How does a small protein grip a surface where oily side chains lie among charged ones? That is the problem posed by this site on an ankyrin repeat domain-containing protein from Enterobacterales. A binder has to cover methionines and aromatic rings while leaving the nearby charges either a partner or access to water. Ours is a nanobody of 120 residues. All the structures and binding outcomes here are computed, and none is measured.

Target sequence: MKKLIILFIMLFSALPMQGCEKKMNYEAKNYFKGKNLEVAKIISDGDRNLLKKEISAMSKMELNLKAKEDMTLLFWAILNSMDDNATPERLNIITDLVKAGADPLQPRDKGKSSPAEFVMKASRGVWIRAMLDGGLNPNAKDRTYNEPIVFESRYAPNNDSLKVMLDYGVDKNIKNSLGQTLLMSAFLSSSFEQVKLLLEKGAEPNPVDDSGLSMITIVNREIKDSKEGSEYNSECKVILALMKEHGAG

Starting nanobody: QVQLQESGGGLVQAGGSLRLSCAASGSNLGEMYLGWYRQAPGKEREQVAGIFAKFFAHYADSVKGRFTISRDNDTVYLQMNSLKPEDTAVYYCAATEDPFGFSADSMDYWGQGTQVTVSS

Modelled complex:
Amino acid sequence: MKKLIILFIMLFSALPMQGCEKKMNYEAKNYFKGKNLEVAKIISDGDRNLLKKEISAMSKMELNLKAKEDMTLLFWAILNSMDDNATPERLNIITDLVKAGADPLQPRDKGKSSPAEFVMKASRGVWIRAMLDGGLNPNAKDRTYNEPIVFESRYAPNNDSLKVMLDYGVDKNIKNSLGQTLLMSAFLSSSFEQVKLLLEKGAEPNPVDDSGLSMITIVNREIKDSKEGSEYNSECKVILALMKEHGAG
Amino acid sequence: QVQLQESGGGLVQAGGSLRLSCAASGSNLGEMYLGWYRQAPGKEREQVAGIFAKFFAHYADSVKGRFTISRDNDTVYLQMNSLKPEDTAVYYCAATEDPFGFSADSMDYWGQGTQVTVSS
């Protein structure tokens, strides 16, 4: 009722009533101690030049120390570069940390996620790009489950991070622990836009998993077993046609 | 201590929409990862969506493009469009003080749940 009245009276009166965007209120002292607290404050300030100087003298062990709540310098840099803070300077701090030996694959104790896996789920590819520029191998696997990190793209709201990984030369046919490619996994999860992107980018159109099951067999089965005329049935037929266009038998 | 209370569930026809709300109370809610989980009868609880920050929201592949998670101060929302019978489940709001929490094992607080039923 009040939204409708505000919109009728003056469309813009509701806009000034929008509260301030919530600020991140993380302080380095709540997590870090000693040298790492000094470095974390430099990261918070966004002072890239001073950061590069300070981290050049740090060992990989020091760079990767887990502070309170499993906070690391690399996760701290991600937090300080979120949303509107994704400036070139703050993204380059992520790159500098990775170049110096901060491990984008280091799992947390809680939840087991790594910095690379976390940013693969983001709706912009700028964070994974920063890590790749720092030397992250696009074919890297997570240290907990030995799964290629590119498979995390299935949980992102768009394909921005996947497109960055493709631009940096990820193996389009890299396989998970079941012998499935990302193309197969995306189809099985009904991520049809990701299937179409991968085919467009030259992924093997008819991969075979470790059990000998081919994607063309799976897609034909789904067409046969789904309701004719349904949206799902129609999408499977589109996918089959695209697979054949790209060279599936 | 964080308290979570879901609302907005109900019965809806396939193709319809629902908007779930989760009222959260406690200190430092803006520093928390917030998420929606669901559990269908006889199935394990699964993550539906999670959000920490504007560009750090993610979705189960089964719902992306149809569901949108958002937050407004102490309230998190799940807009559910193009609902299917397969979306029938109890939906739970969850929260953790860990901004990097993406698994159910990471969630520190859970709501009581709200039933969503999608009829064909």

Numbering runs sequentially along each chain, not by an antibody scheme. Every edit is made to the nanobody, and each design is compared with the parent sequence, the best one so far.

Problem: What does Ser103Leu/Ser106Asp do in the CDR3 loop? Ser103 grazes target Gly111, and Ser106 rests against target Lys110.

Solution: Predicted binding is greatly reduced, and no reliable bound structure emerges. An aspartate beside a lysine looks attractive on paper, but the effects of the two edits cannot be separated.

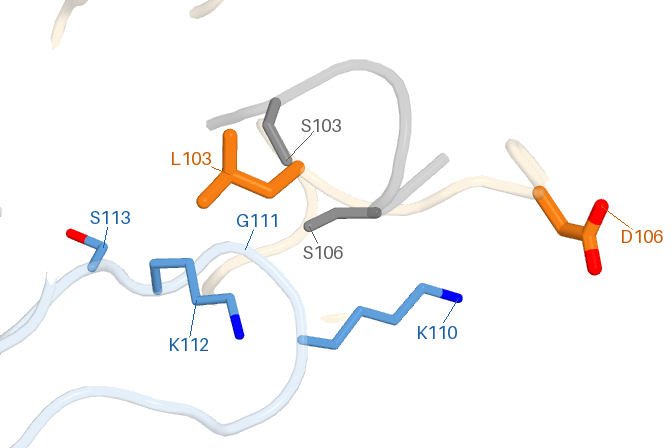
Ser103Leu/Ser106Asp near target Lys110 and Gly111, with old side chains in gray, new ones in orange and target residues in blue. Throughout, dashed lines are the polar contacts of just the one model drawn; the text follows the consensus of the predictions, so the two can differ.

Problem: In CDR2, Phe52 lies against target Met24, Tyr26, Leu79 and Met82. How does Phe52Leu fare?

Solution: The edit is predicted to impair binding severely, leaving the nanobody's placement uncertain. In this sequence, the smaller leucine may cover too little of the hydrophobic patch.

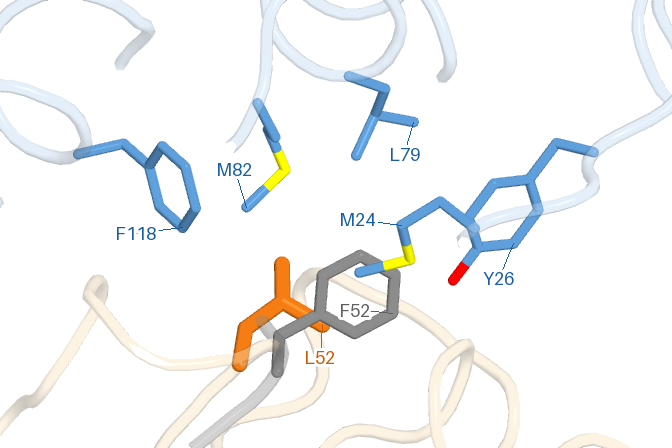
Phe52Leu among target Met24, Tyr26, Leu79 and Met82.

Problem: What follows from Glu31Asn/Ala53Ser? Glu31 in CDR1 touches target Tyr26 and hydrogen-bonds to it through its own backbone, while Ala53 in CDR2 only brushes target Met24, Met82 and Asp83.

Solution: Predicted binding is improved, and both edits enter the parent sequence. Asn31 keeps the Tyr26 contacts, and Ser53 adds a hydrogen bond to Asp83. Elsewhere, binder Phe56 reaches target Val119, and binder Asp61 forms a salt bridge with target Arg154. Giving a carboxylate a hydroxyl partner plausibly helps, though neither edit is tested alone.

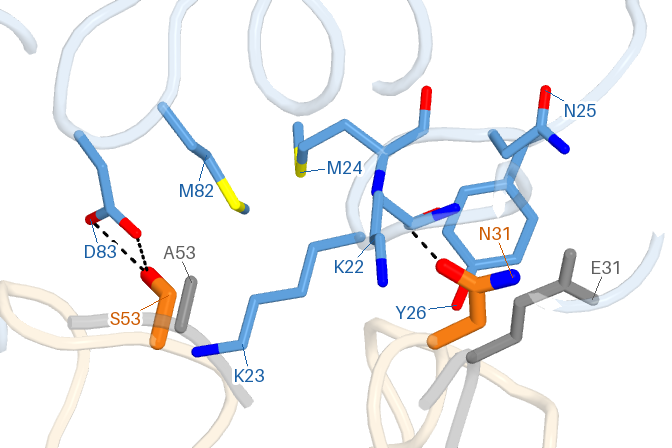
Glu31Asn/Ala53Ser with target Met24, Tyr26, Met82 and Asp83.

Problem: Tyr59 in CDR2 pairs backbone to backbone with target Tyr155 and leans on Pro157. Phe100 in CDR3 nestles among target Met71, Phe75, Arg108 and Phe118. What happens with Tyr59Glu/Phe100Leu?

Solution: Predicted binding is sharply reduced, with no trustworthy complex to inspect. Each edit removes a ring from the interface, so lost packing at either position could be responsible.

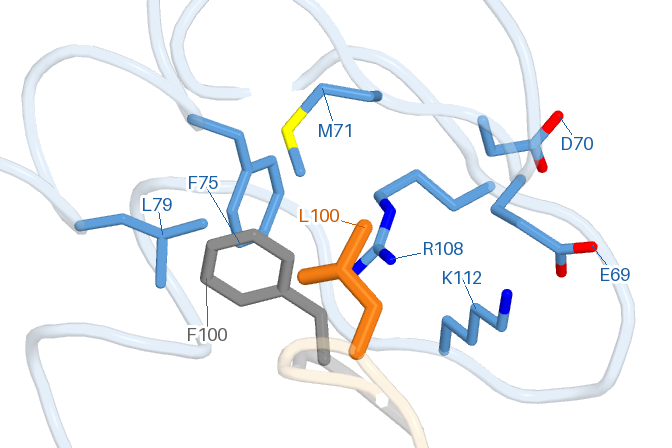
Phe100Leu near target Met71, Phe75, Leu79 and Arg108.

Problem: What about Phe100Ile alone, replacing the same ring beside target Met71, Phe75, Arg108 and Phe118?

Solution: This too is predicted to impair binding greatly, and the bound arrangement is unresolved. Isoleucine is hydrophobic but branched and smaller, which suggests that this pocket cares about shape as well as oiliness.

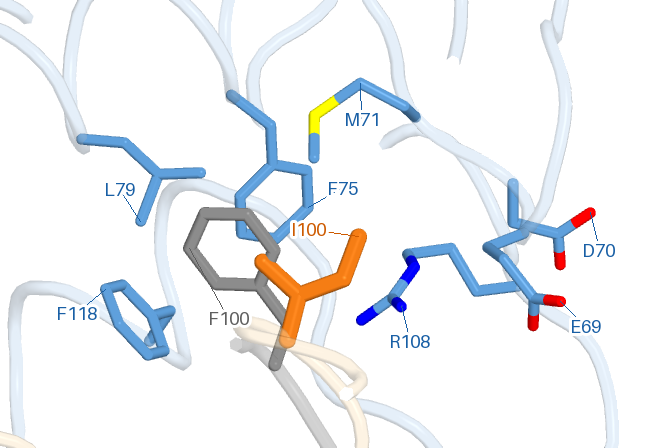
Phe100Ile with target Met71, Phe75, Arg108 and Phe118.

Problem: How does His58Arg/Asp105Tyr turn out? His58 in CDR2 sits against target Lys121 and Tyr155, and the backbone of Asp105 in CDR3 hydrogen-bonds to target Lys110.

Solution: Predicted binding is much reduced, and no dependable structure results. One edit adds a positive charge and the other removes a negative one, each near a target lysine, so electrostatics is a possible cause.

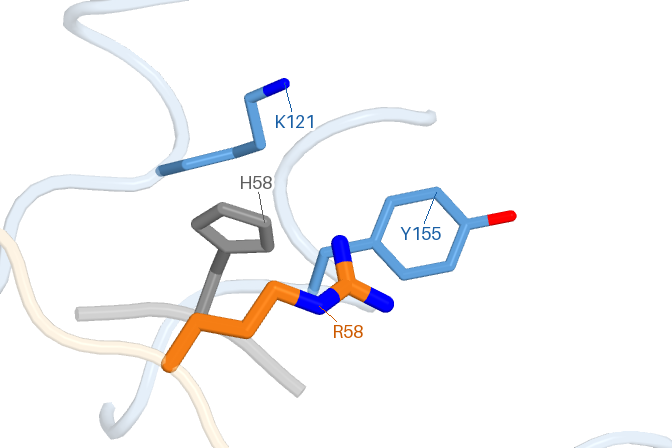
His58Arg beside target Lys121 and Tyr155.

Problem: Asp98 in CDR3 makes a salt bridge with target Arg108. What does Asp98Asn, similar in shape but neutral, do?

Solution: It is predicted to impair binding strongly. Asn98 hydrogen-bonds to Arg108 and touches target Lys112, but the charge pairing is gone. Binder Phe102 also loses target Phe118, and binder Asp105 loses its bond to target Lys110. A neutral hydrogen bond seems a poor substitute for the salt bridge.

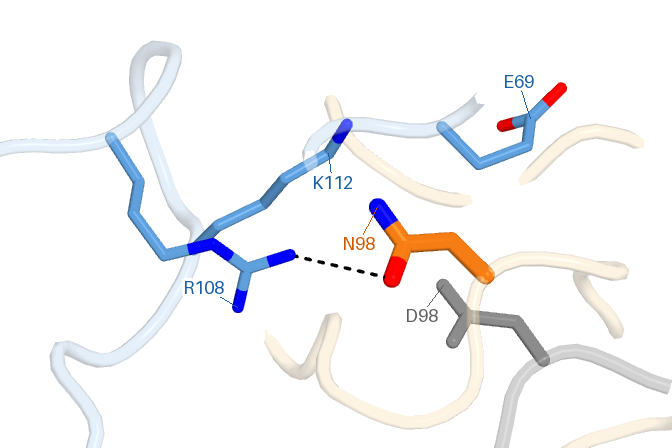
Asp98Asn with target Glu69, Arg108 and Lys112.

Problem: Gly30 in CDR1 makes only glancing contact with target Lys23. What is the effect of Gly30Ile?

Solution: The edit is predicted to improve binding, so Ile30 joins the parent sequence. It has no lasting contact with the target. Farther away, binder Phe100 gains target Met82 while binder Phe56 loses target Val119. These contacts do not explain the gain, though replacing a flexible glycine might steady the loop.

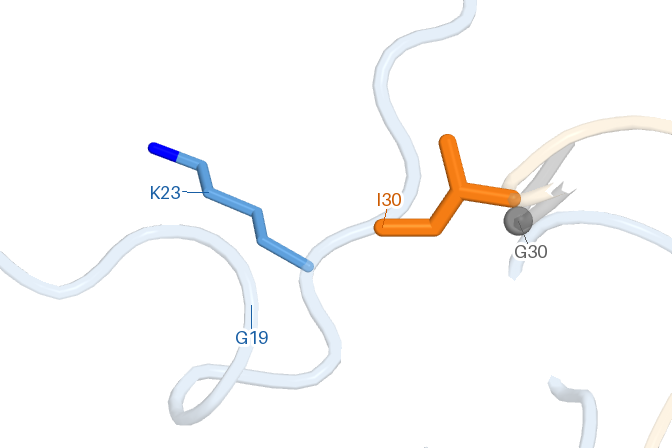
Gly30Ile near target Gly19 and Lys23.

Problem: What comes of Phe100Tyr/Ser106Ala? Phe100 now contacts target Met71, Phe75, Met82, Arg108 and Phe118, while Ser106 just skims target Lys110.

Solution: Predicted binding is greatly reduced, without a convincing placement on the target. The tyrosine hydroxyl may be hard to accommodate in a largely nonpolar pocket, but Ser106Ala could also contribute.

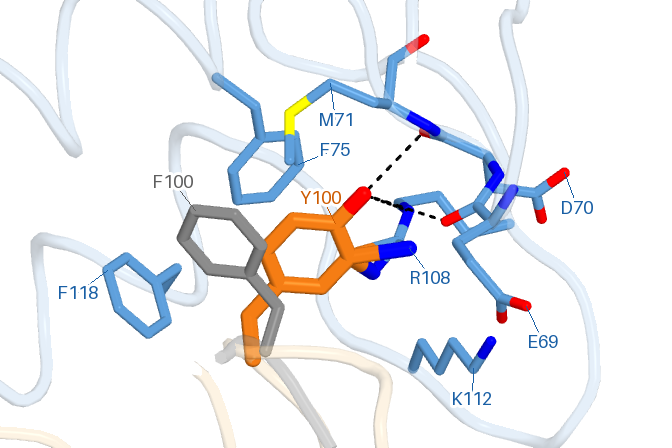
Phe100Tyr among target Met71, Phe75, Arg108 and Phe118.

Problem: Ser53 hydrogen-bonds to target Asp83, and Asp98 pairs with target Arg108. How does Ser53Gly/Asp98Glu compare?

Solution: The pair is predicted to impair binding severely, and the complex is too uncertain to read. Glycine has no hydroxyl to offer, and glutamate holds its charge one carbon farther out, so both polar links may suffer.

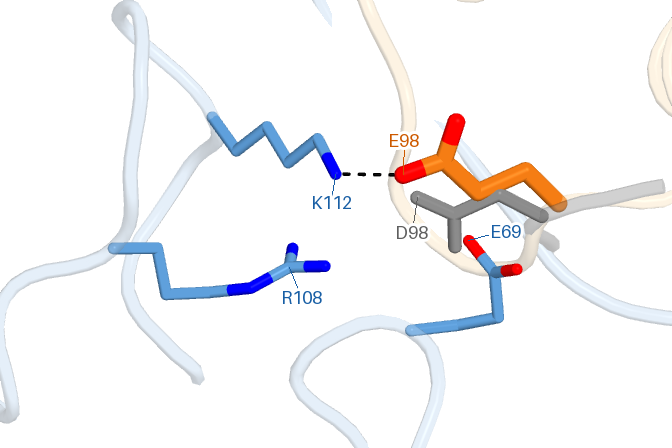
Asp98Glu with target Glu69, Arg108 and Lys112.

Problem: Neither Ile30 nor Asp105 touches the target consistently in the parent sequence. What does Ile30Leu/Asp105Leu change?

Solution: Predicted binding is strongly reduced. Leu30 settles against target Lys22 and Lys23, and Leu105 finds no stable partner. Binder Phe56 regains target Val119, while binder Phe100 loses target Met82. Nothing in these contacts clearly accounts for so large a loss.

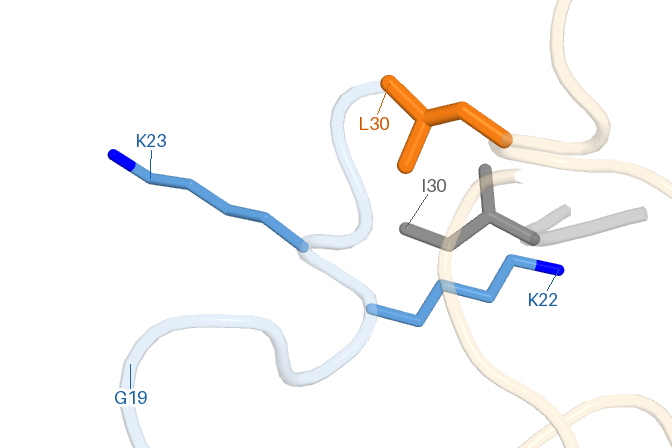
Ile30Leu near target Gly19, Lys22 and Lys23.

Problem: What happens with Phe55Leu/Asp105Glu? Phe55 in CDR2 lies against target Asp83, Arg124 and Trp127, and its backbone hydrogen-bonds to target Asp83 and Ser123. Asp105 has no regular partner.

Solution: This design is predicted to impair binding greatly and yields no reliable complex. A flat ring probably suits the arginine and tryptophan better than leucine does, although the edit at 105 cannot be cleared of blame.

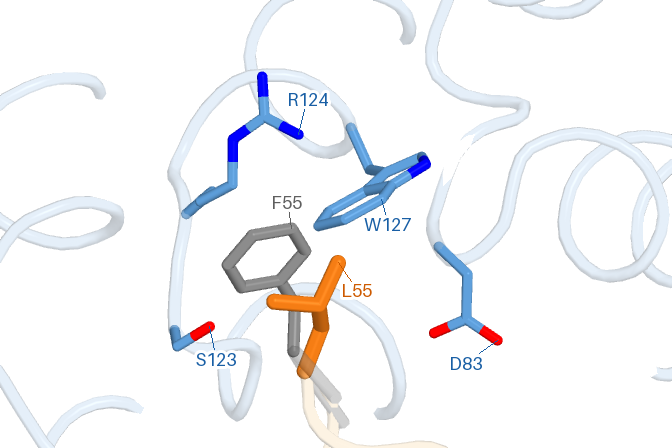
Phe55Leu with target Asp83, Ser123, Arg124 and Trp127.

Problem: Ile30 has no persistent target contact, and Asp98 holds its salt bridge to target Arg108. Where does Ile30Gly/Asp98Glu lead?

Solution: Predicted binding is sharply reduced. Gly30 brushes target Lys22 and Met24, while Glu98 loses Arg108 and only grazes target Lys112. Keeping the charge does not preserve the bridge here, and undoing the earlier gain at position 30 probably adds to the cost.

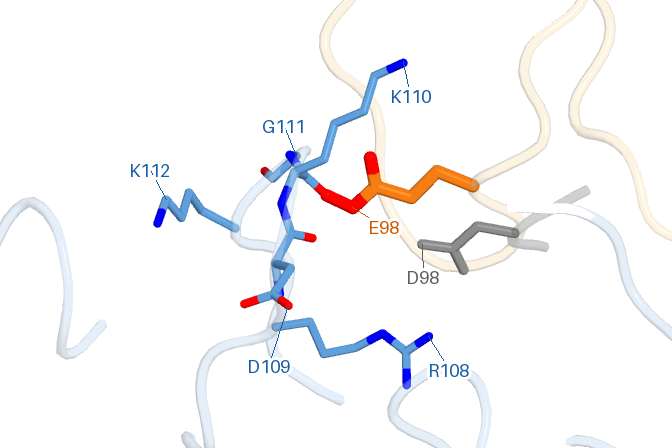
Asp98Glu beside the target stretch from Arg108 to Lys112.

Problem: How does Phe52Leu/Phe102Gly fare? Phe52 covers target Met24, Tyr26, Leu79 and Met82, and Phe102 in CDR3 rests on target Ser113, Phe118 and Lys121.

Solution: Predicted binding is improved, and both edits are carried forward. Leu52 keeps Met24 and Met82, while Gly102 makes no sustained contact. Binder Ile30 now reaches target Met24, binder Asn31 hydrogen-bonds to the backbone of target Asn25, and binder Ser53 touches target Met82.

Phe52Leu alone is strongly unfavorable in the starting nanobody, so its effect depends on context. Removing the ring at 102 may let the nanobody settle differently, or the edits already adopted at 30, 31 and 53 may make leucine acceptable.

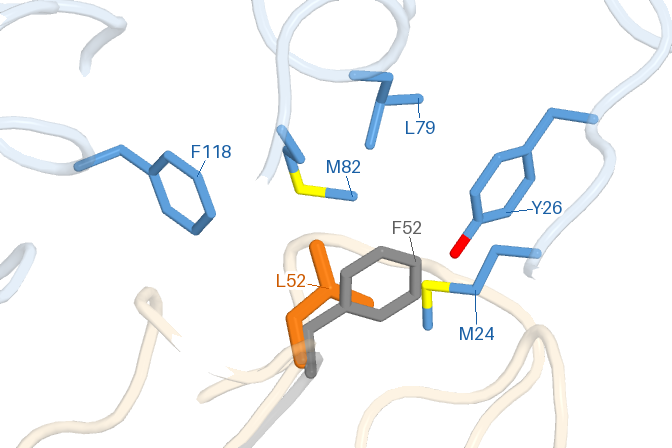
Phe52Leu with target Met24, Tyr26, Leu79 and Met82.

Problem: Ile30 now lies against target Lys22 and Met24. Asp98 bridges to target Arg108 but sits near the like charge of target Glu69. What does Ile30Met/Asp98Glu do?

Solution: It is predicted to impair binding. Met30 keeps Lys22 but loses Met24. Glu98 switches its salt bridge to target Lys112 and presses against Glu69. Crowding two acids and giving up Arg108 may outweigh the new pairing, though Met30 could share responsibility.

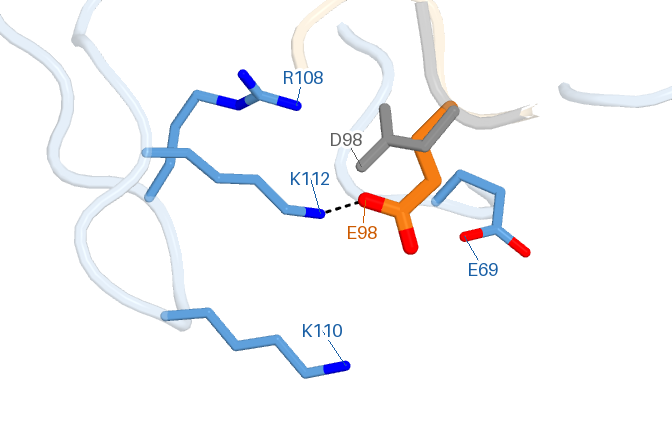
Asp98Glu among target Glu69, Arg108, Lys110 and Lys112.

Problem: His58 contacts target Lys121 and Tyr155. What is the effect of His58Tyr?

Solution: Predicted binding is reduced. Tyr58 keeps only Tyr155. Binder Tyr59 and Lys64 lose hydrogen bonds to the target backbone at Tyr155 and Ser153, respectively, and binder Ile30 loses target Met24. The larger ring may nudge its neighbors out of position.

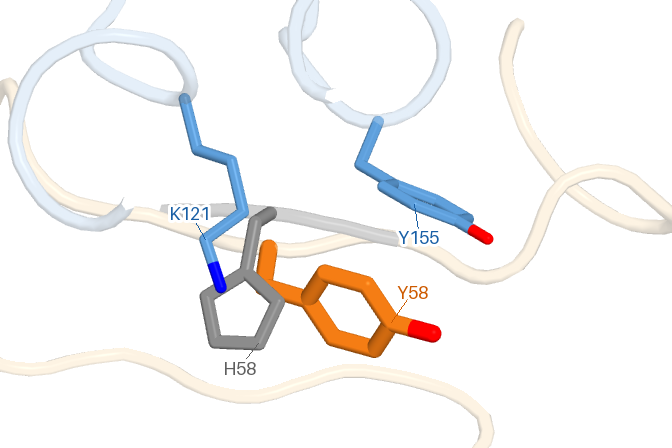
His58Tyr beside target Lys121 and Tyr155.

The best design overall carries Gly30Ile/Glu31Asn/Phe52Leu/Ala53Ser/Phe102Gly. Its predicted binding is greatly improved over the start, and its interface is modelled with confidence.

Final nanobody: QVQLQESGGGLVQAGGSLRLSCAASGSNLINMYLGWYRQAPGKEREQVAGILSKFFAHYADSVKGRFTISRDNDTVYLQMNSLKPEDTAVYYCAATEDPFGGSADSMDYWGQGTQVTVSS

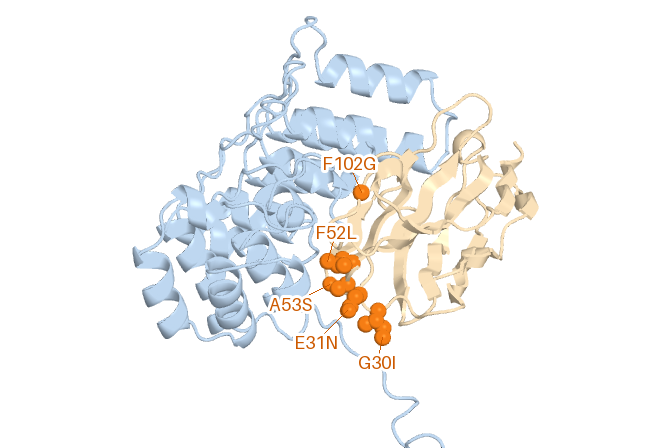
The whole final complex, with the target in pale blue, the binder in pale orange and side chains that differ from the start as orange spheres.

The predictions favor a binder with an aromatic core. Phe100 occupies the pocket of target Met71, Phe75, Leu79 and Phe118. Phe55 lies against target Arg124 and Trp127, and Phe56, never edited, covers target Ile78, Met82, Phe118 and Trp127.

Around that core, they favor short polar side chains: Asp98 for target Arg108, Ser53 for target Asp83, and Asn31 for target Asn25 and Tyr26. Histidine is preferred to tyrosine at binder position 58, next to where Tyr59 and the framework residues Asp61 and Lys64 engage the target from Ser153 to Pro157. Isoleucine is preferred to glycine at 30, while Leu52 and Gly102 are supported only together and alongside the other adopted edits.

The predictions argue against replacing Phe100, neutralizing Asp98 or enlarging His58. Less directly, because the evidence comes from paired edits, they also argue against lengthening Asp98, removing the ring of Phe55, or altering Asp105 or Ser106.